# Editing a minibinder against a Paenibacillus DUF2500 protein

The target was a DUF2500 domain-containing protein from Paenibacillus.

Target sequence: MENLHFTVERMKLMGIVKTIGAGLSNQAAERVQRSCKVVDKRTRVRGGSGDFSASTYYYITFEFDGGERMELEVKDTDFGMIVIGDRGELHYKGTRFLEFVRVMEA

Starting binder sequence: QLLFSLPISEEIREMIEDNWDIVADYLFYLAAMDLRDQGYEVVAKTDPVQKSDNRVELRIKVERNGKTRVYPLVFEIVGNELLIYLRQ

Here is the predicted structure of the unmutated complex.
Amino acid sequence: MENLHFTVERMKLMGIVKTIGAGLSNQAAERVQRSCKVVDKRTRVRGGSGDFSASTYYYITFEFDGGERMELEVKDTDFGMIVIGDRGELHYKGTRFLEFVRVMEA
Amino acid sequence: QLLFSLPISEEIREMIEDNWDIVADYLFYLAAMDLRDQGYEVVAKTDPVQKSDNRVELRIKVERNGKTRVYPLVFEIVGNELLIYLRQ
């Protein structure tokens, strides 16, 4: 059945991805943690000519206290989980999205 | 041009080699982020092709200053190191 076996394999792959991501993070910029609200989501399709396949790119715009906004490219899995209006803590490094930790009301 | 080199355990190596389809998608995303930090925009890619148990290749089209170029991007395990590099 999908639940148990799929969950174990998914957790192992997520562990690999997190390990790779952490190890491949260059130290060009310090990791930043800021409270924010998600204000927009958009996609962009590129490629799709010759040998180059069409690919979809995913972007989320975050608004910080004081109204500053920043758009970051995210992975499709994060895009699917983050909703306009969500509040939480954005972790990023330079122009690289790392994580959005949603703050939930009890 | 080497983008990344990462030591990996034998267990992680085997999981990568068994799951290249998922791993290659993620490594491309990370490589694209690294290239953007260097001033290159990745504007297109081919589908990854597994060359062996420990090697995946694709071609990427990058743009900088209005110029575009195509590079082979390689994901490769050598020993217990994961390498991500552009080939000239």
């Amino acid at each position: 059945m999908e639940n148990l076996h799929f969950t174990v394999e998914r957790m192992k792959l997520m562990g690999i991805v997190k390990t790779i991501g952490a190890g491949l993070s260059n130290q060009a910029a310090e990791r930043v943690q800021r409270s924010c609200k998600v204000v927009d989501k958009r996609t962009r399709v590129r490629g799709g000519s010759g040998d180059f396949s069409a690919s979809t790119y995913y972007y989320i715009t975050f608004e910080f206290d004081g109204g500053e906004r920043m758009e970051l490219e995210v992975k499709d899995t994060d895009f699917g989980m983050i909703v306009i209006g969500d509040r939480g803590e954005l972790h990023y490094k330079g122009t690289r999205f790392l994580e959005f930790v949603r703050v939930m009301e009890a | 041009q080497l983008l990344f080199s990462l030591p990996i355990s034998e267990e992680i190596r085997e999981m990568i080699e068994d799951n290249w389809d998922i791993v290659a998608d993620y490594l491309f995303y990370l490589a694209a982020m690294d290239l953007r930090d260097q001033g290159y925009e990745v504007v297109a890619k081919t589908d990854p092709v597994q060359k062996s148990d420990n090697r995946v290749e694709l071609r990427i089209k990058v743009e900088r200053n209005g110029k575009t170029r195509v590079y082979p991007l390689v994901f490769e395990i050598v020993g217990n190191e994961l390498l991500i590099y552009l080939r000239q």

All structures and effects on binding described here were computed, and none was measured.

## Round 1: glutamate 41 to glutamine

Glu41, on the binder's second strand, formed a salt bridge with the target's Arg46. When it was changed to glutamine, predicted affinity fell, and the starting sequence remained the best design so far. The variant could not be placed reliably on the target. Glutamine has nearly the shape of glutamate but no charge, so the attraction to Arg46 was probably what mattered.

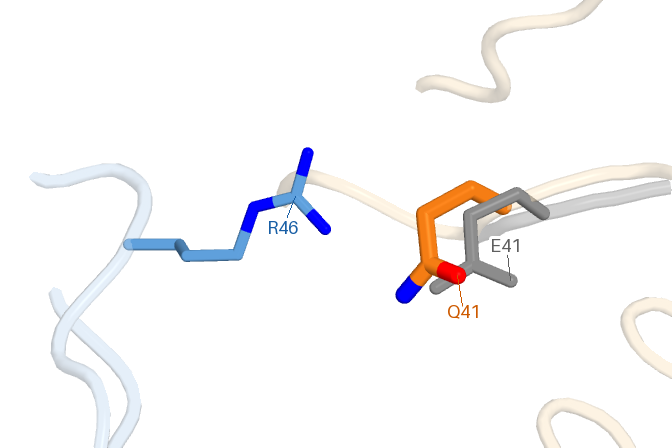
Glutamate 41 to glutamine, with the old side chain in gray, the new one in orange and the target's Arg46 in blue. These views use one predicted model apiece and draw its polar contacts as dashes; only those that persist from model to model count as bonds in the text.

## Round 2: alanine 44 to isoleucine

Further along that strand, Ala44 rested against the target's Phe52. Replacing it with isoleucine sent computed binding sharply down, and the edit was dropped. No dependable bound structure emerged. Isoleucine generally suits both strands and aromatic neighbours, which suggests that this site lacked room for it.

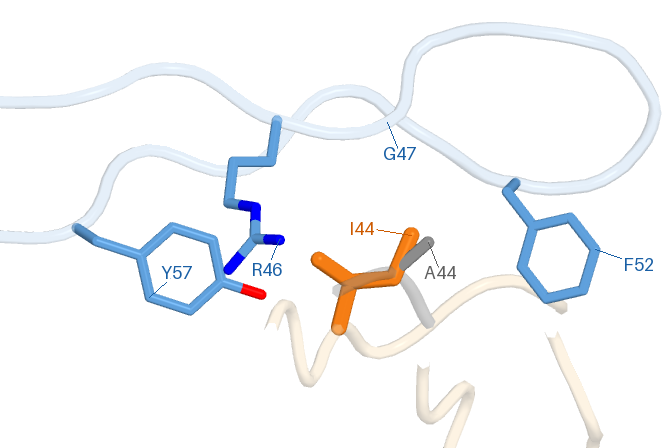
Alanine 44 to isoleucine, overlaid on the earlier design's pose, with target residues Arg46, Gly47, Phe52 and Tyr57.

## Round 3: lysine 45 to proline

The binder's Lys45, also on the second strand, hydrogen-bonded through its backbone to the target's Ser53. With proline in its place the modelled interaction got weaker, so lysine stayed. The new contacts were uncertain, but proline lacks an amide hydrogen and restricts the backbone, and either property could have disturbed the pairing between the chains.

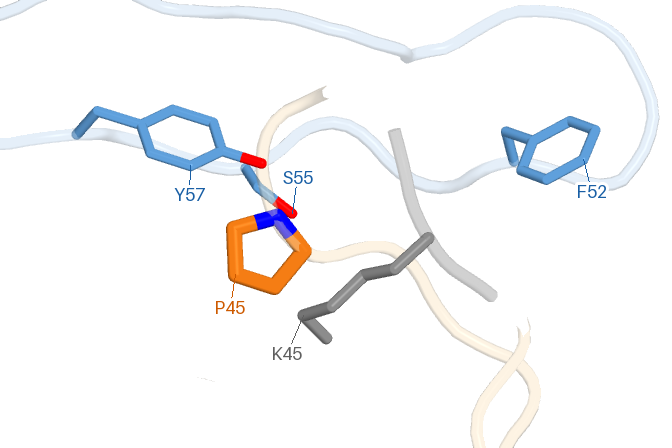
Lysine 45 to proline, overlaid on the earlier design's pose, with target residues Phe52, Ser55 and Tyr57.

## Round 4: arginine 59 to isoleucine

On the binder's fourth strand, isoleucine replaced Arg59, the salt-bridge partner of the target's Asp51. Predicted binding was reduced, and arginine was retained. The variant's position on the target was unresolved. A short hydrocarbon side chain presumably offered this target loop neither the reach nor the charge of arginine.

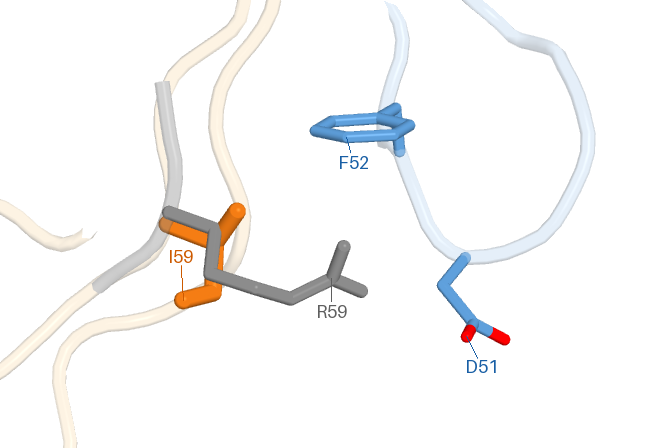
Arginine 59 to isoleucine, beside the target's Asp51 and Phe52.

## Round 5: lysine 45 to arginine

Lys45, whose backbone held the target's Ser53, was exchanged for arginine. Computed binding went down, and the edit was set aside. There was no trustworthy structure to explain why, although keeping the positive charge was evidently not enough.

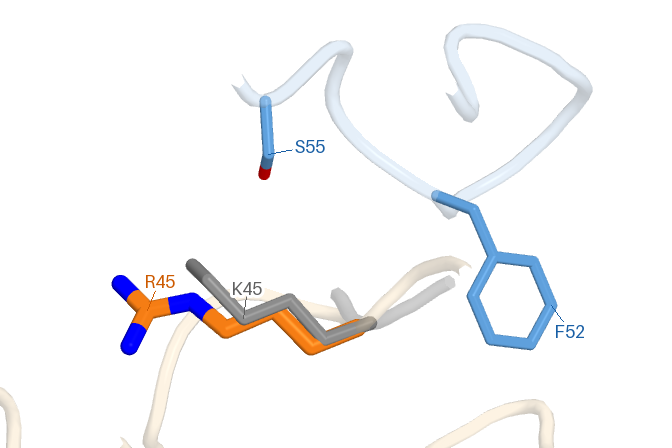
Lysine 45 to arginine, with the target's Phe52 and Ser55.

## Round 6: lysine 45 to histidine

The same lysine opposite the target's Ser53 was next changed to histidine. Predicted affinity fell, leaving the starting design in place. The bound arrangement was again unclear. One possibility is that the small, polar ring found little to grip on the target loop.

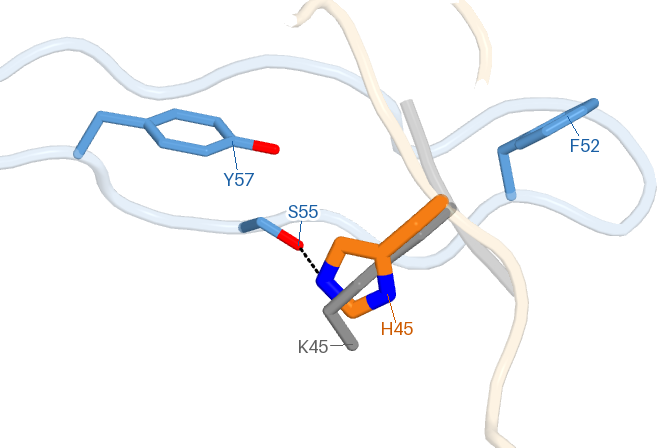
Lysine 45 to histidine, with the target's Phe52, Ser55 and Tyr57.

## Round 7: lysine 61 to asparagine

Lys61, on the binder's fourth strand, lay against the target's Phe52. Substituting asparagine made the modelled interaction weaker, and the edit was discarded. Its contacts could not be established. Lysine's methylene groups can cover part of an aromatic ring, and the shorter, polar asparagine probably could not do the same.

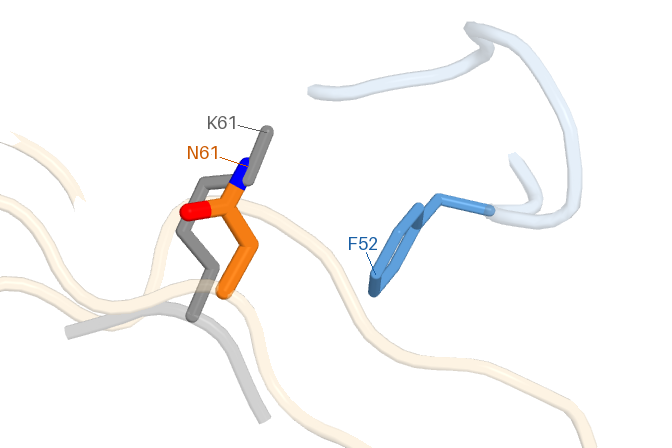
Lysine 61 to asparagine, beside the target's Phe52.

## Round 8: lysine 45 to tyrosine

Tyrosine was introduced in place of Lys45, the backbone partner of the target's Ser53. Predicted binding was improved, and this variant became the best design so far.

Tyr45 kept the hydrogen bond between the backbones and also lay against the target's Ser53 and Ala54. Elsewhere, the binder's Arg36 gained a hydrogen bond to target Tyr59, while its Glu41 added a salt bridge to target Arg44 and packing against Arg46. Contacts from binder Thr46 to target Asp51 and from binder Asp47 to target Ser53 disappeared. The broad tyrosine ring probably covered the loop in a way that proline, arginine and the smaller histidine could not.

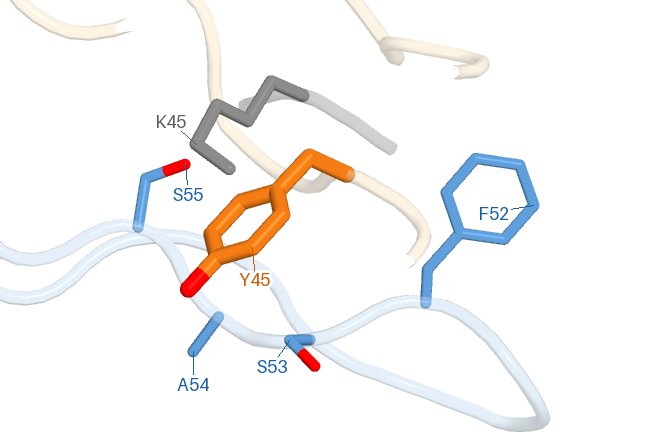
Lysine 45 to tyrosine, with the target's Phe52, Ser53, Ala54 and Ser55.

## Round 9: isoleucine 84 to tyrosine

Ile84, on the binder's sixth strand, had no persistent contact with the target. Changing it to tyrosine in the Tyr45 design greatly reduced predicted binding, so isoleucine was kept. No reliable complex was obtained, and the contacts offered no explanation. The larger ring may have disturbed the binder's own packing.

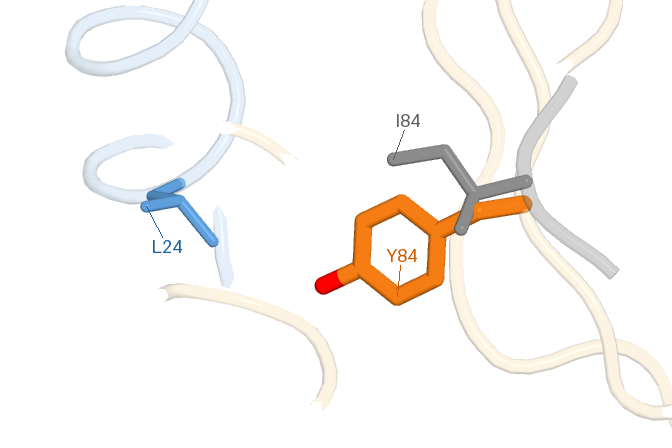
Isoleucine 84 to tyrosine, with the target's Leu24.

## Round 10: valine 43 to isoleucine

Val43, on the binder's second strand, touched the target's Arg46 and shared a backbone hydrogen bond with its Ser55. With isoleucine there, computed binding went down, and the edit was not carried forward.

Ile43 still touched Arg46, but its backbone now paired with target Gly47. Along the target's helix, binder Leu6 gained contact with Gly23, while binder Ile12 and Leu30 lost Ile16 and Gly21, respectively. The extra carbon may have shifted the strand enough to alter how the whole binder sat.

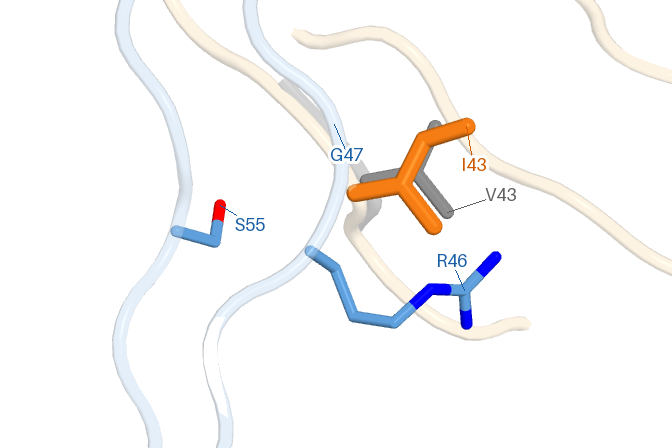
Valine 43 to isoleucine, with the target's Arg46, Gly47 and Ser55.

## Round 11: valine 43 to methionine

Methionine then replaced the same valine beside the target's Arg46 and Ser55. Predicted affinity fell steeply, and valine stayed. The variant settled into no clear binding geometry. Together with the isoleucine result, this suggested that extra side-chain length was hard to accommodate here.

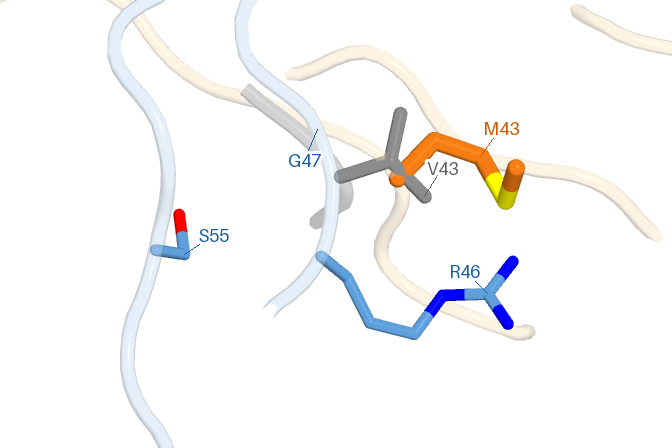
Valine 43 to methionine, with the target's Arg46, Gly47 and Ser55.

## Round 12: alanine 44 to glycine

The binder's Ala44, which touched target Phe52 and hydrogen-bonded through its backbone to target Ser55, was trimmed to glycine. The modelled interaction got stronger, and Gly44 joined Tyr45 in the best design so far.

Glycine gave up the Phe52 contact but kept the bond to Ser55. That serine gained a hydrogen bond from the backbone of binder Val42 and lost the one with Val43, and binder Met33 lost contact with target Glu73. Given the large penalty for isoleucine at position 44, a likely reading is that less bulk and more backbone freedom let the strand fit the target more comfortably.

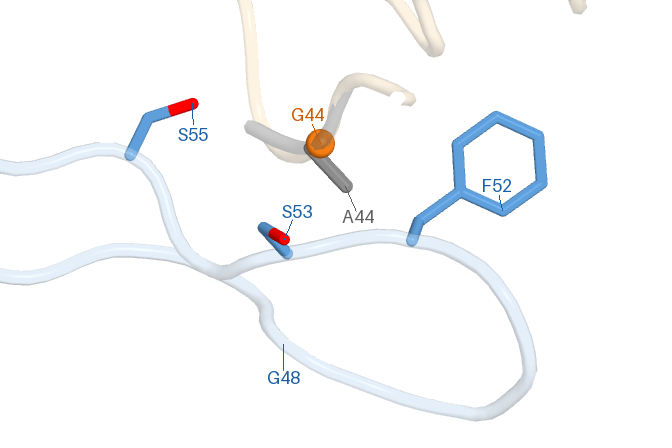
Alanine 44 to glycine, with the target's Gly48, Phe52, Ser53 and Ser55.

## Round 13: tyrosine 45 to arginine

With Gly44 in place, arginine was substituted for Tyr45, which covered the target's Ser53 and Ala54. Predicted binding was reduced, and tyrosine was retained. Arg45 preserved the backbone hydrogen bond to Ser53 but lost the packing against both residues, supporting the idea that tyrosine's advantage came from its ring.

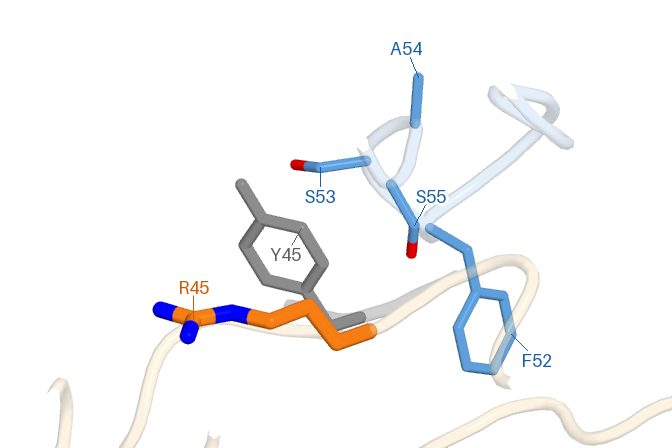
Tyrosine 45 to arginine, with the target's Phe52, Ser53, Ala54 and Ser55.

## Round 14: lysine 61 to arginine

The binder's Lys61, still resting on target Phe52, was changed to arginine. Computed binding went up, and the edit was added to the best design so far.

Arg61 touched the same ring. Binder Tyr26 gained contact with target Gly21, although binder Val42 lost its bond to target Ser55 and binder Arg36 came near the like-charged target Arg44. Arginine's flat guanidinium group may have suited the aromatic surface better than lysine did, but these mixed changes did not settle the cause.

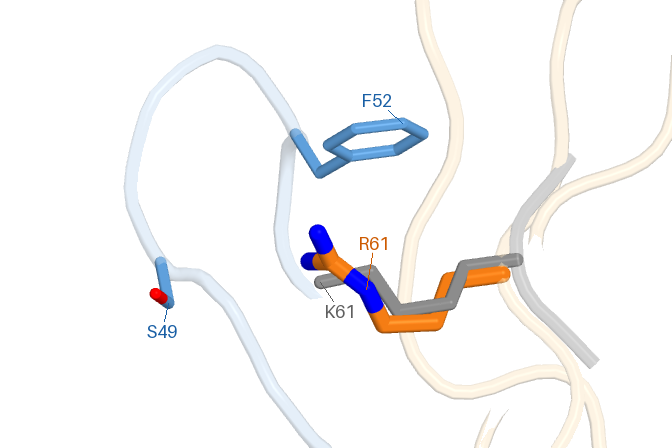
Lysine 61 to arginine, with the target's Ser49 and Phe52.

## Round 15: arginine 61 to histidine

Histidine took the place of Arg61 against the target's Phe52. The modelled interaction became much weaker, so arginine stayed. His61 still reached Phe52, while binder Arg36 lost both its hydrogen bond to target Tyr59 and its proximity to target Arg44. As asparagine had also fared poorly, position 61 appeared to need length, positive charge or both.

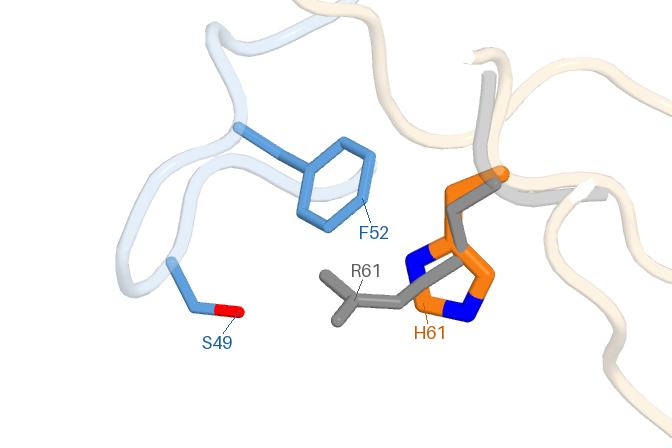
Arginine 61 to histidine, with the target's Ser49 and Phe52.

## Round 16: glutamine 1 to glutamate

Gln1, which began the binder's first strand and made no lasting target contact, was changed to glutamate. Predicted binding was essentially unchanged, and the edit was not adopted. Glu1 found no partner either, probably because it lay too far from the interface.

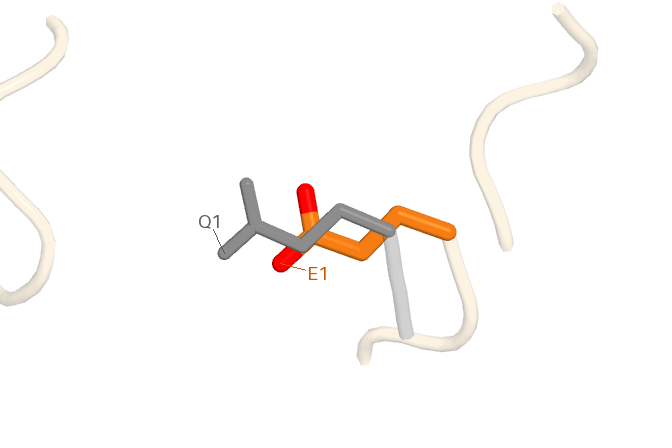
Glutamine 1 to glutamate, with no target residue near enough to be drawn.

## Round 17: valine 43 to isoleucine

Val43 was again changed to isoleucine, now in a binder carrying Gly44 and Arg61, where it touched target Arg46 without bonding to Ser55. Predicted affinity stayed about level, and valine was kept.

Ile43 maintained the Arg46 contact and formed a backbone hydrogen bond with target Gly48, while contact with target Gly21 passed from binder Tyr26 to Leu30. The neighbouring glycine may have made the added bulk easier to absorb than in round 10, though position 61 had also changed since then.

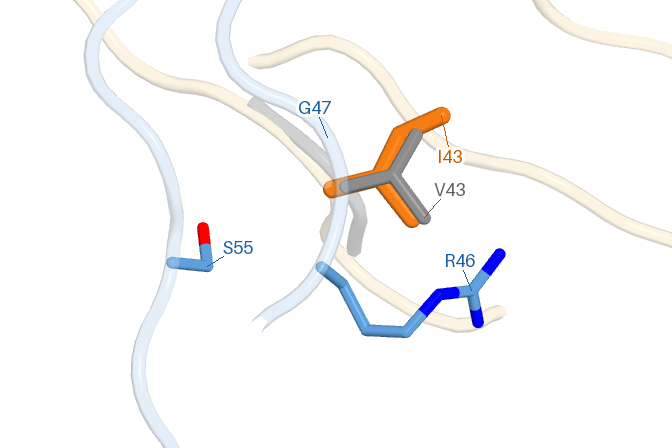
Valine 43 to isoleucine, beside the target's Arg46, Gly47 and Ser55.

## Round 18: leucine 27 to tyrosine

On the binder's second helix, Leu27 leaned against the target's Ile20. When it was replaced by tyrosine, predicted affinity rose, and the edit was kept.

Tyr27 contacted the target's Val17 and Leu24 and hydrogen-bonded to the Val17 backbone. The target's Arg10 gained a hydrogen bond with binder Asn19 and a salt bridge with binder Asp21. Target Leu24 exchanged binder Leu30 for Leu6, while binder Tyr26 and Leu82 lost target Gly21 and Ile20, respectively. Tyrosine probably suited this largely nonpolar surface because its ring could pack while its hydroxyl found a backbone partner.

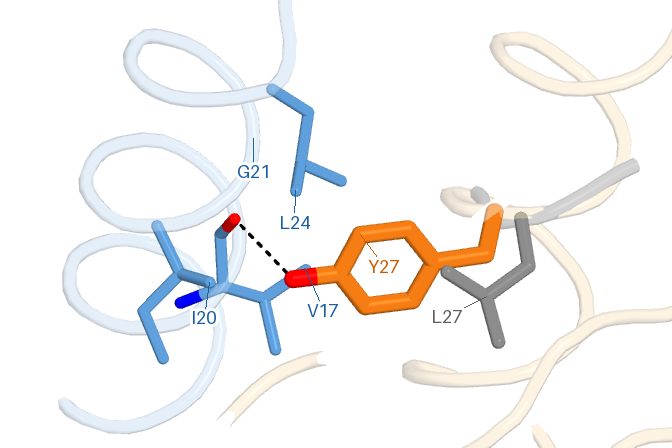
Leucine 27 to tyrosine, with the target's Val17, Ile20, Gly21 and Leu24.

## The resulting design

The best design overall combined leucine 27 to tyrosine, alanine 44 to glycine, lysine 45 to tyrosine and lysine 61 to arginine. Its predicted binding was greatly improved over the start, and its interface was modelled with confidence.

Final binder sequence: QLLFSLPISEEIREMIEDNWDIVADYYFYLAAMDLRDQGYEVVGYTDPVQKSDNRVELRIRVERNGKTRVYPLVFEIVGNELLIYLRQ

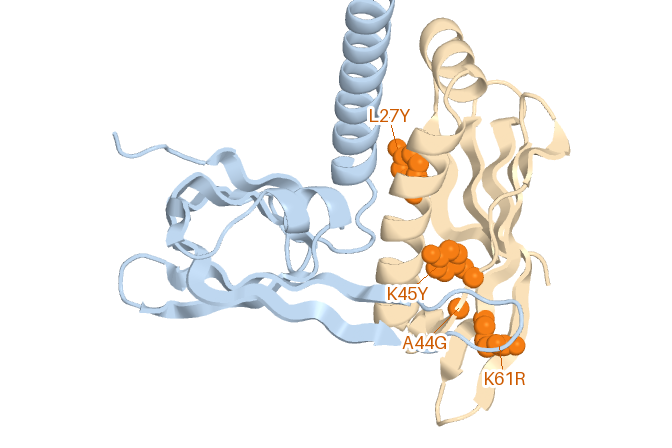
The whole final complex, with the target in pale blue, the binder in pale orange and the side chains that differ from the start as orange spheres.

## What this target wants from a binder

Along the target's stretch from Arg44 to Tyr57, the predictions favored a closely fitted binder strand: a negative charge at 41, a compact valine at 43, glycine at 44 and tyrosine at 45, with the backbone free to pair with target Ser53. Around target Phe52 they favored long, positive side chains at binder positions 59 and 61, where arginine was the best of those tried.

Against the target's helix, they favored tyrosine at binder position 27, combining nonpolar contact with a hydrogen bond. The binder's Phe4, Leu6, Ile12, Met15 and Tyr26 also covered this region, and its Asp21, Asp25, Arg36 and Asp37 paired with the target's Arg10, Lys75, Glu73 and Arg96, respectively, although no edit tested those positions.

The changes to avoid, as judged by computed binding, were neutralizing 41, placing methionine at 43 or isoleucine at 44, using proline, arginine or histidine at 45, shortening 59 or 61, and introducing tyrosine at 84.